# Reading a nanobody interface with a bacterial terminase

The target is a bacterial terminase, possibly a single domain of it: MSLADEVKELTGGRSVSAFDRVAVETVAALSYRLKEARLVLEEEGCVVDGRPHPATEVEARCSAELRGWVRSRPDLFGEQKSSGPSGLRKFEPKIV

The starting nanobody, numbered sequentially along the chain, is: EVQLVESGGGLVQAGGSLRLSCVASGITVRTSFLAWYRQPPGNERDWVATIDGSVLEYADSVKGRFTVSRDNAKNTLYLQMNSLEPEDTATYYCWDALNNIWGQGTLVTVSS

A model of the two together, with the target as the first chain:
Amino acid sequence: MSLADEVKELTGGRSVSAFDRVAVETVAALSYRLKEARLVLEEEGCVVDGRPHPATEVEARCSAELRGWVRSRPDLFGEQKSSGPSGLRKFEPKIV
Amino acid sequence: EVQLVESGGGLVQAGGSLRLSCVASGITVRTSFLAWYRQPPGNERDWVATIDGSVLEYADSVKGRFTVSRDNAKNTLYLQMNSLEPEDTATYYCWDALNNIWGQGTLVTVSS
Repeated sequence: MSLADEVKELTGGRSVSAFDRVAVETVAALSYRLKEARLVLEEEGCVVDGRPHPATEVEARCSAELRGWVRSRPDLFGEQKSSGPSGLRKFEPKIV
Repeated sequence: EVQLVESGGGLVQAGGSLRLSCVASGITVRTSFLAWYRQPPGNERDWVATIDGSVLEYADSVKGRFTVSRDNAKNTLYLQMNSLEPEDTATYYCWDALNNIWGQGTLVTVSS
């Protein structure tokens, strides 16, 4: 899955401000790197020849940064609030 | 295919407790980056808690009342909610950040 695909999935295809677009691209990159690091560690183990696997540093940095974004910018993930007063009918919450 | 299924929601009186479950398939909860969010009726989705490896983080509004845990053998994430308040009324979702997959949600209604 490409970075562009991950950005689209994170925003649900919504249009976002230029500043928020940079933030979403950052989050998508962190998520991508974290996922890849964890898959490698699952396959190869976190210790190789008595030393930490190089992917452990990637995992540690990416996980900490992603937690910060999740905590500080929960609005970037999933559905956004309705922007208009003109809804004929409230949508039902959708999952996925 | 990754799926998350929440359960355990319902109607409870203020001061009561509920435990929500999120059963995962297609991922391993032990190594995933998982979070609970909630969406109060007519409001924005709010972050509730994160479990990422051994790190647990909570929103200030739920600290001391809610506890996240997981059972790796059952591949299940839990949210224990104590001392519930009417303001906790919301649909609760679990979310897998690495795959950007949401569960269907489970409704919690706290009556006064």

All structures and binding outcomes here are predictions, with no experimental measurements behind them.

## CDR3 and its contacts with the target helices

The modeled complex suggests that Thr28→Asn/Ala97→Leu binds much more tightly than the starting nanobody. In CDR3, Ala97 offers a backbone hydrogen bond to the target's Ser31, whereas leucine reaches the target's Leu66. Position 28, in CDR1, makes no lasting contact as either residue. The new hydrophobic pairing is the likelier source of the gain, though the swaps are not tested separately. Both are carried forward, and this design becomes the parent sequence, the baseline for comparison.

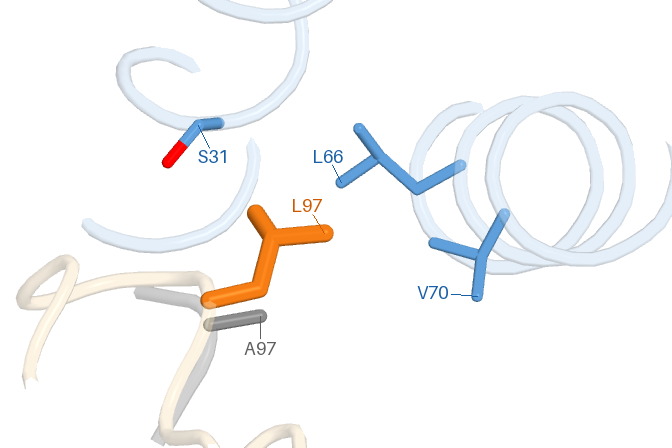
Ala97→Leu near the target's Ser31, Leu66 and Val70, with the old side chain gray, the new one orange and target residues blue. These views use one predicted model apiece and draw its polar contacts as dashes; the discussion ignores those that don't recur across predictions.

With Leu97→Asp/Asn100→Thr, predicted affinity falls far below that of the parent sequence. The nanobody can no longer be placed reliably, so there are no new contacts to read. In the parent, Leu97 rests against the target's Leu66, while Asn100, also in CDR3, hydrogen-bonds to the backbone of the target's Glu9 and touches Leu10. A carboxylate would be costly to bury beside a leucine, and threonine may not reach that backbone. Either could be responsible.

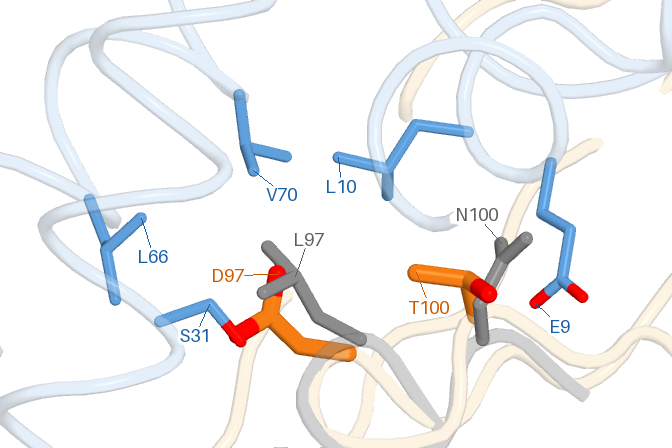
Leu97→Asp/Asn100→Thr laid onto the parent's pose, with the target's Glu9, Leu10, Ser31, Leu66 and Val70.

In this binder, Leu97→Met/Asn99→His is expected to reduce binding sharply. Methionine keeps the contact with the target's Leu66 and extends to Phe77. Next along the loop, Asn99 only grazes the target's Lys35, and histidine finds no stable partner. The nanobody also shifts on the target. The contacts do not explain so large a loss, but reaching more hydrophobic surface is evidently no guarantee of improvement.

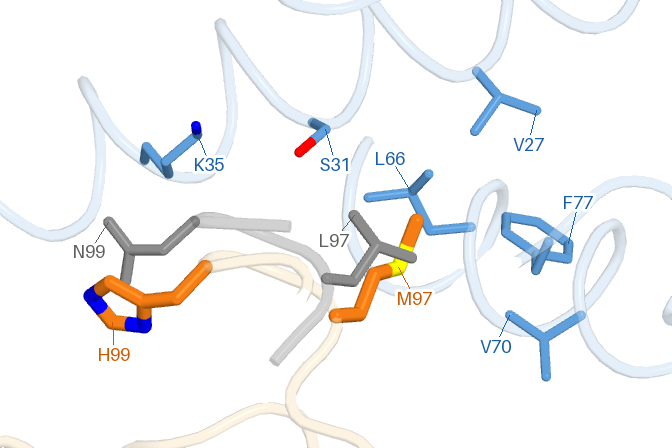
Leu97→Met/Asn99→His among the target's Val27, Ser31, Lys35, Leu66, Val70 and Phe77.

Modeling suggests that Leu97→Ala/Asn100→Leu loosens binding relative to the parent sequence. Ala97 recovers the backbone hydrogen bond to the target's Ser31 but gives up Leu66. Leu100 lies against the target's Glu6 and Leu10, without asparagine's bond to the Glu9 backbone. As the pose moves, the binder's Phe33, Tyr37 and Leu98 gain interactions, while its framework Trp47 and Trp102 lose the target's Pro74 and Gly78, respectively. The gains apparently fail to cover the losses, although neither swap can be blamed individually.

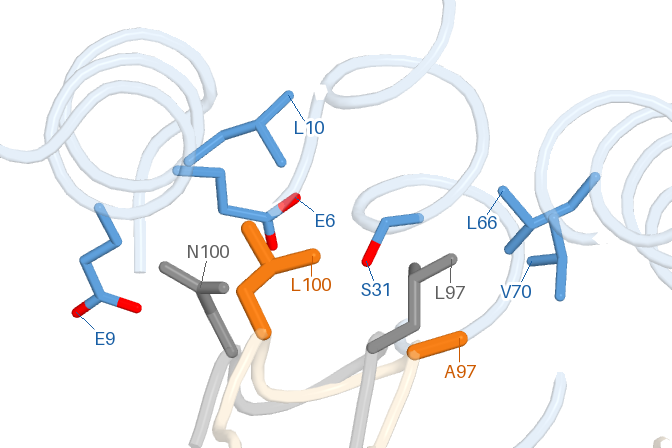
Leu97→Ala/Asn100→Leu with the target's Glu6, Glu9, Leu10, Ser31, Leu66 and Val70.

For Leu98→Tyr, the prediction is much weaker affinity. Leu98 of CDR3 sits against Ser31 and Leu34 on a target helix. Tyrosine meets Leu34 and Lys35 and adds a hydrogen bond to Arg38, but the nanobody moves. The same Trp47 and Trp102 contacts go, as does the salt bridge from the binder's Asp52 to the target's Arg67. The ring probably cannot fit without disturbing the wider interface.

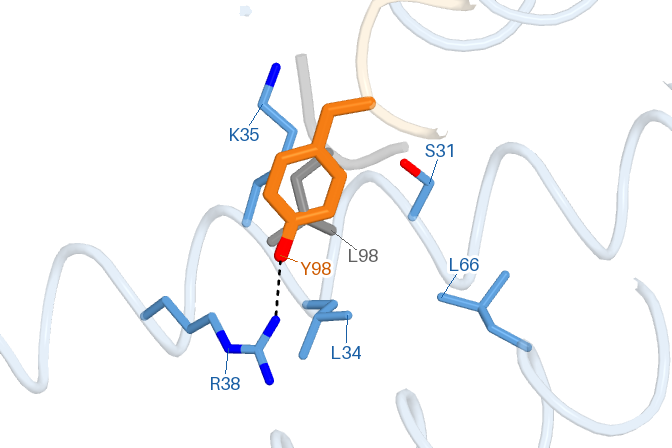
Leu98→Tyr beside the target's Ser31, Leu34, Lys35, Arg38 and Leu66.

## CDR1, CDR2 and the target's arginines

In this nanobody, Glu57→Gln greatly reduces predicted binding. Glu57 of CDR2 lies along the target's Arg67 and forms salt bridges with both Arg67 and Arg71. Glutamine still touches Arg67, but the bridges disappear and the pose shifts. Since the two side chains are nearly the same size, the missing negative charge is the natural explanation.

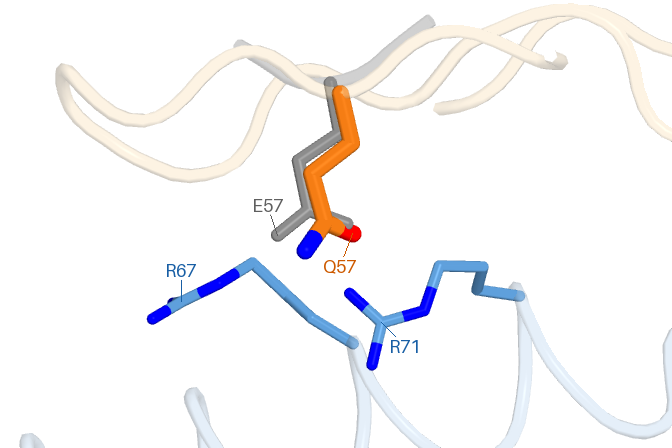
Glu57→Gln facing the target's Arg67 and Arg71.

The computed complex points to looser binding for Thr31→Asn than for the parent sequence. The binder's Thr31, in CDR1, just brushes the target's Arg38. With asparagine there, the backbone hydrogen-bonds to that arginine and the nanobody settles differently. The local contacts do not account for the decline. Perhaps the branched threonine helps shape the loop.

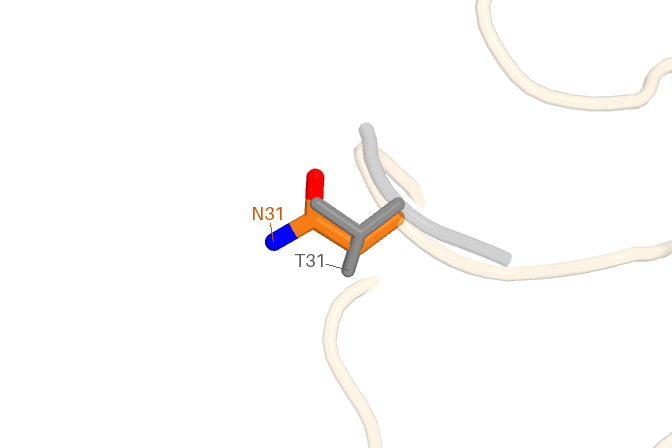
Thr31→Asn in the binder, with no target residue close enough to be drawn.

Asp52→Asn/Val55→Trp weakens predicted affinity severely, and no dependable placement emerges. In the parent's CDR2, Asp52 forms salt bridges with the target's Arg38 and Arg67 and a hydrogen bond with Ser63, while Val55 leans on Arg67. The design removes a charge between arginines and adds a bulky ring close by. Both are plausible liabilities, and this pairing cannot distinguish them.

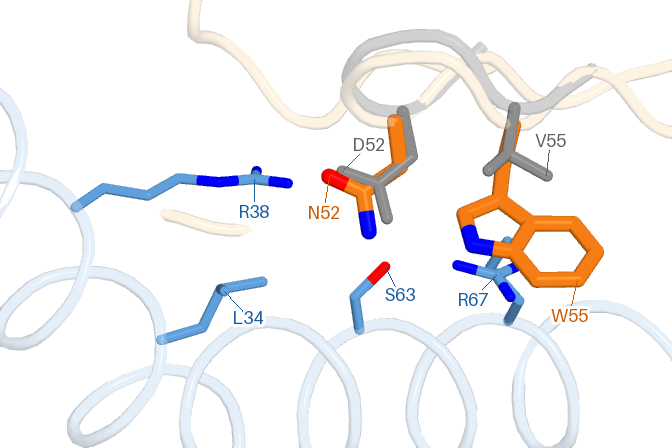
Asp52→Asn/Val55→Trp laid onto the parent's pose, with the target's Leu34, Arg38, Ser63 and Arg67.

## The site around the target's Ser31 and Leu34

In this binder, Leu98→Ile is expected to cut binding substantially. Where leucine touches the target's Ser31 and Leu34, isoleucine touches Leu34 and Lys35, and the pose changes. Volume and hydrophobicity are essentially preserved, so shape probably matters: isoleucine branches nearer the backbone, which may alter both its fit and the loop's conformation.

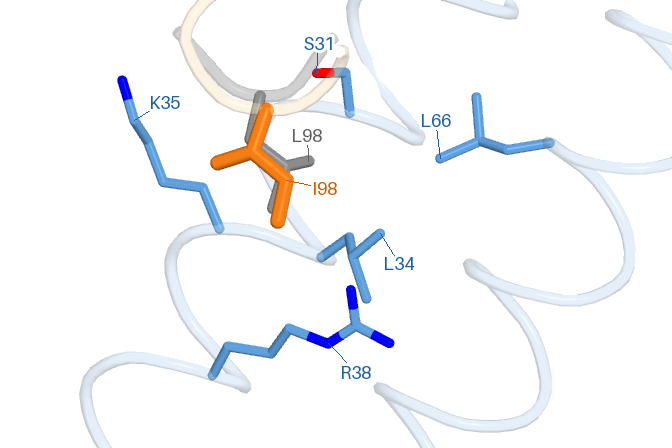
Leu98→Ile with the target's Ser31, Leu34, Lys35, Arg38 and Leu66.

The model suggests that Leu98→His binds far more loosely than the parent sequence. Histidine keeps leucine's neighbors on the target, Ser31 and Leu34, and adds Lys35. Yet the nanobody is displaced, separating its Trp47 from the target's Pro74 and breaking the bridge from its Asp52 to Arg67. A flat, polar ring seems able to touch the same residues without seating the loop the same way.

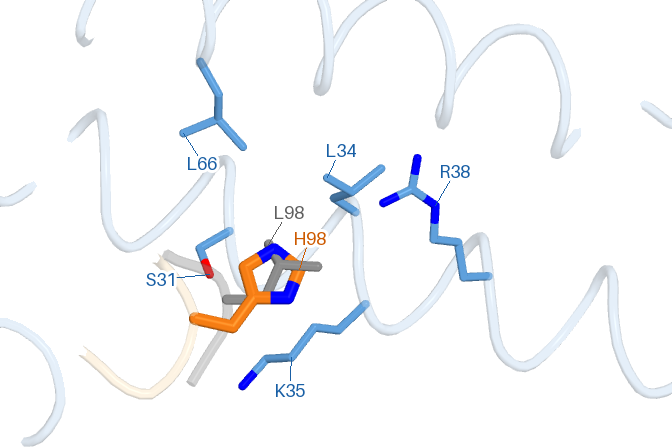
Leu98→His against the target's Ser31, Leu34, Lys35, Arg38 and Leu66.

As for Leu98→Asn, computed affinity drops steeply. Asparagine hydrogen-bonds to the target's Ser31 and meets Lys35, but abandons Leu34. Again the pose shifts and the binder's Asp52 parts from the target's Arg67. Asparagine has roughly leucine's branching without its hydrophobicity, and isoleucine has the hydrophobicity with different branching. Together with the two rings, they imply that this site wants both properties.

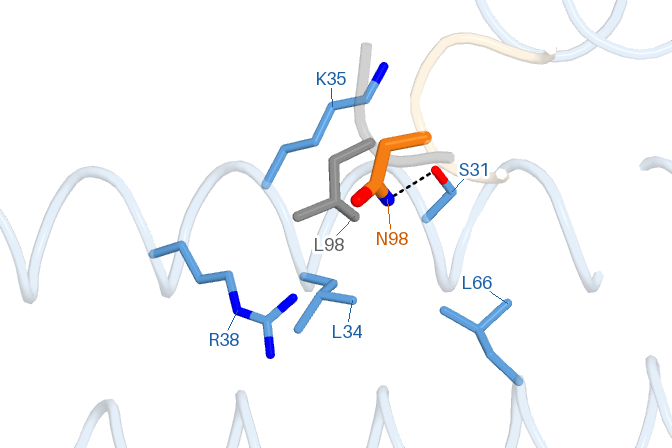
Leu98→Asn near the target's Ser31, Leu34, Lys35, Arg38 and Leu66.

## The rim and center of the interface

In this binder, Ser32→Thr/Asn99→Glu leaves predicted binding about the same. Position 32 of CDR1 is at the very edge of the target's Arg38 with either side chain. Glu99 turns asparagine's glancing contact with the target's Lys35 into a salt bridge. An ion pair at the rim may earn little, because water already solvates both partners well, though the swaps could also offset each other. Neither is carried forward.

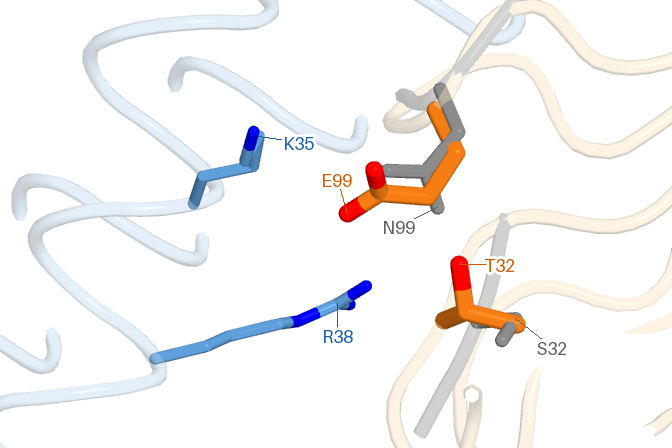
Ser32→Thr/Asn99→Glu with the target's Lys35 and Arg38.

The calculation suggests a large loss of binding for Asp52→Gln/Trp95→Tyr against the parent sequence, with no trustworthy arrangement of the complex. Glutamine removes the charge that Asp52 presents to the target's Arg38 and Arg67, and may also disturb the bond to Ser63. Tyrosine shrinks the aromatic surface that Trp95, at the base of CDR3, lays against the target's Val70 and Phe77. Both might hurt, but their shares are unknown.

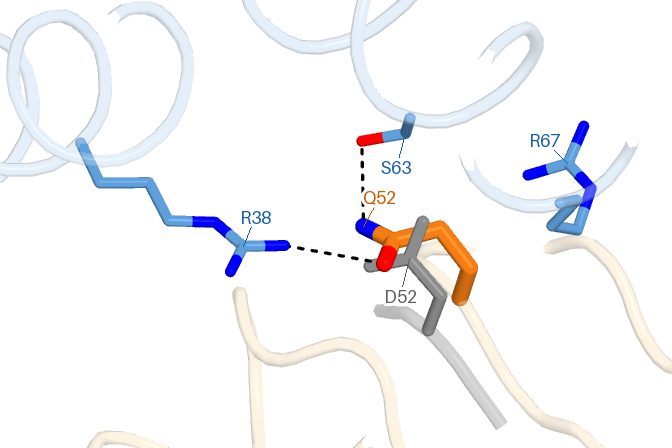
Asp52→Gln beside the target's Arg38, Ser63 and Arg67.

## CDR2 and CDR3 across the binding face

Val55→Ser improves predicted affinity. Like valine, serine contacts the target's Arg67, and the binder's Asp52 actually loses its bridge to that arginine while keeping Arg38 and Ser63. The contacts alone do not explain the gain. A small polar group may simply suit this charged neighborhood better than a branched hydrophobic one. The Asp52–Arg67 bridge therefore looks dispensable, and its loss is an unconvincing explanation for the results at position 98. Ser55 joins the parent sequence.

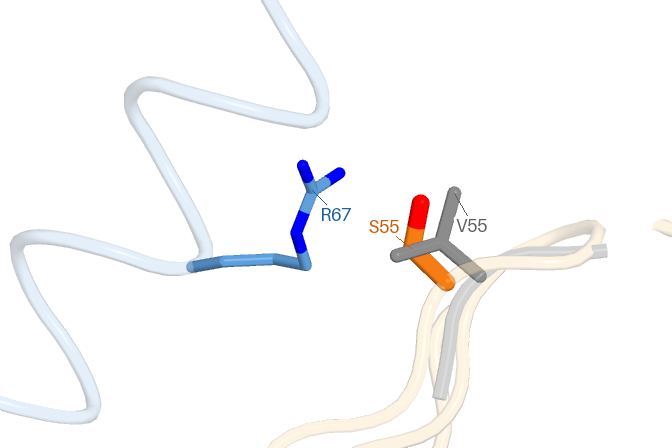
Val55→Ser next to the target's Arg67.

In this updated binder, Asp52→Ala is predicted to reduce binding drastically, and the model cannot settle on a docking position. Alanine can supply neither the salt bridge to the target's Arg38 nor the side-chain hydrogen bond to Ser63. This swap stands alone, so the loss can be assigned to position 52. It also fits the designs containing asparagine or glutamine there, which likewise lack the carboxylate.

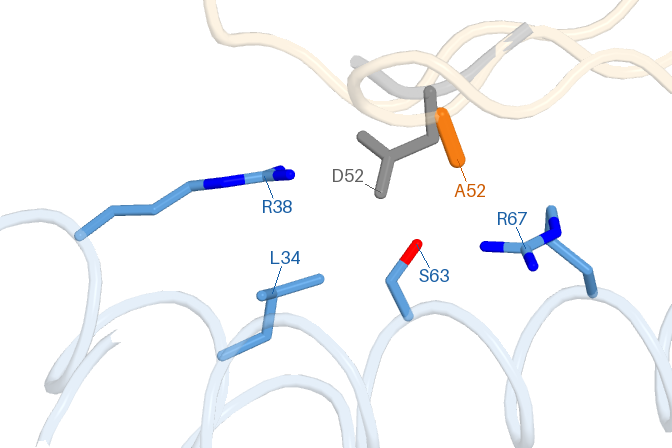
Asp52→Ala laid onto the parent's pose, with the target's Leu34, Arg38, Ser63 and Arg67.

The modeled complex indicates that Leu97→Ile/Asn100→His binds much more weakly than the parent sequence. Isoleucine leaves the target's Leu66 for Val70 and Phe77. Histidine touches the target's Glu9 and Leu10, but hydrogen-bonds to Glu6 instead of the Glu9 backbone. The nanobody shifts, giving its Phe33 a contact with Leu34 and its Tyr37 and Arg45 new backbone partners. Meanwhile its Thr31 loses a backbone bond to the target's Arg38, and its Tyr37 and Trp47 lose interactions with Pro74. The rearranged fit appears poorer, and either swap could drive it.

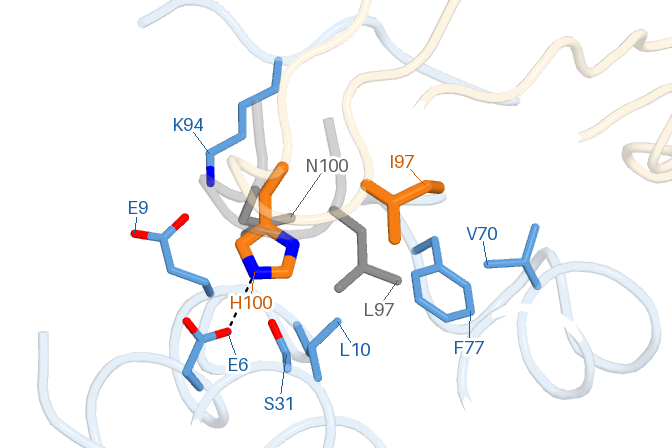
Leu97→Ile/Asn100→His among the target's Glu6, Glu9, Leu10, Ser31, Val70, Phe77 and Lys94.

With Glu57→Asp, expected affinity stays roughly as it is. The shorter aspartate only skims the target's Arg67 and Arg71, where glutamate forms salt bridges. Set beside the large predicted loss with glutamine, this suggests that negative charge near these arginines matters more than close pairing. The parent sequence keeps Glu57.

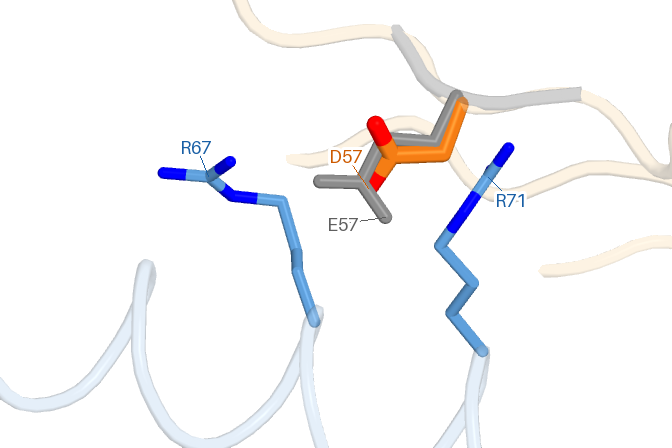
Glu57→Asp opposite the target's Arg67 and Arg71.

## What this terminase wants from a binder

The best design overall carries Thr28→Asn/Val55→Ser/Ala97→Leu. It has a confidently modeled interface and is predicted to bind far better than the starting nanobody.

Its sequence is: EVQLVESGGGLVQAGGSLRLSCVASGINVRTSFLAWYRQPPGNERDWVATIDGSSLEYADSVKGRFTVSRDNAKNTLYLQMNSLEPEDTATYYCWDLLNNIWGQGTLVTVSS

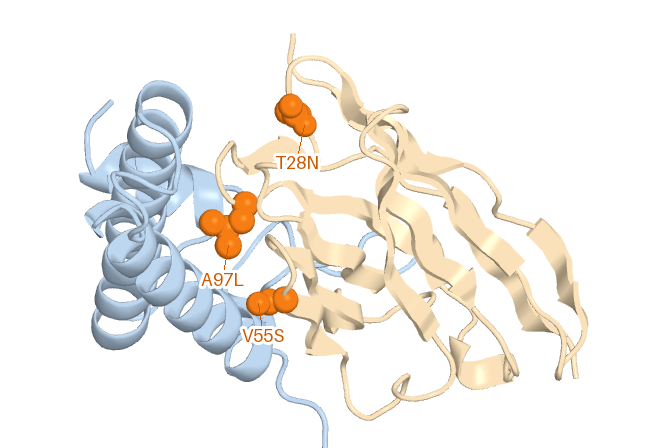
The whole final complex, with the target pale blue, the binder pale orange and side chains that differ from the start as orange spheres.

The predictions favor an acidic CDR2 facing the target's arginines. Asp52 should stay to meet Arg38 and Ser63, position 57 accepts glutamate or aspartate near Arg67 and Arg71, and serine is preferred to valine at 55.

In CDR3, they favor leucine at 98 against the target's Ser31, Leu34 and Lys35, over every alternative tried. Leu97 against the target's Leu66 and Asn100 at the Glu9 backbone also look worth keeping, although each is changed only alongside another swap. In CDR1, threonine is preferred to asparagine at 31.

The binder's aromatic residues complete the modeled interface: Phe33 on the target's Leu66, Arg67 and Val70, Tyr37 and Trp47 around Pro74, and Trp95 and Trp102 on Phe77. None is tested alone, so their importance is inferred from the structure.

The predictions argue against neutralizing either CDR2 acid, putting a ring, a polar group or an early branch at 98, or accepting a new local contact at the price of moving the whole nanobody. Every design with a shifted pose is predicted to bind worse, even when it gains hydrogen bonds.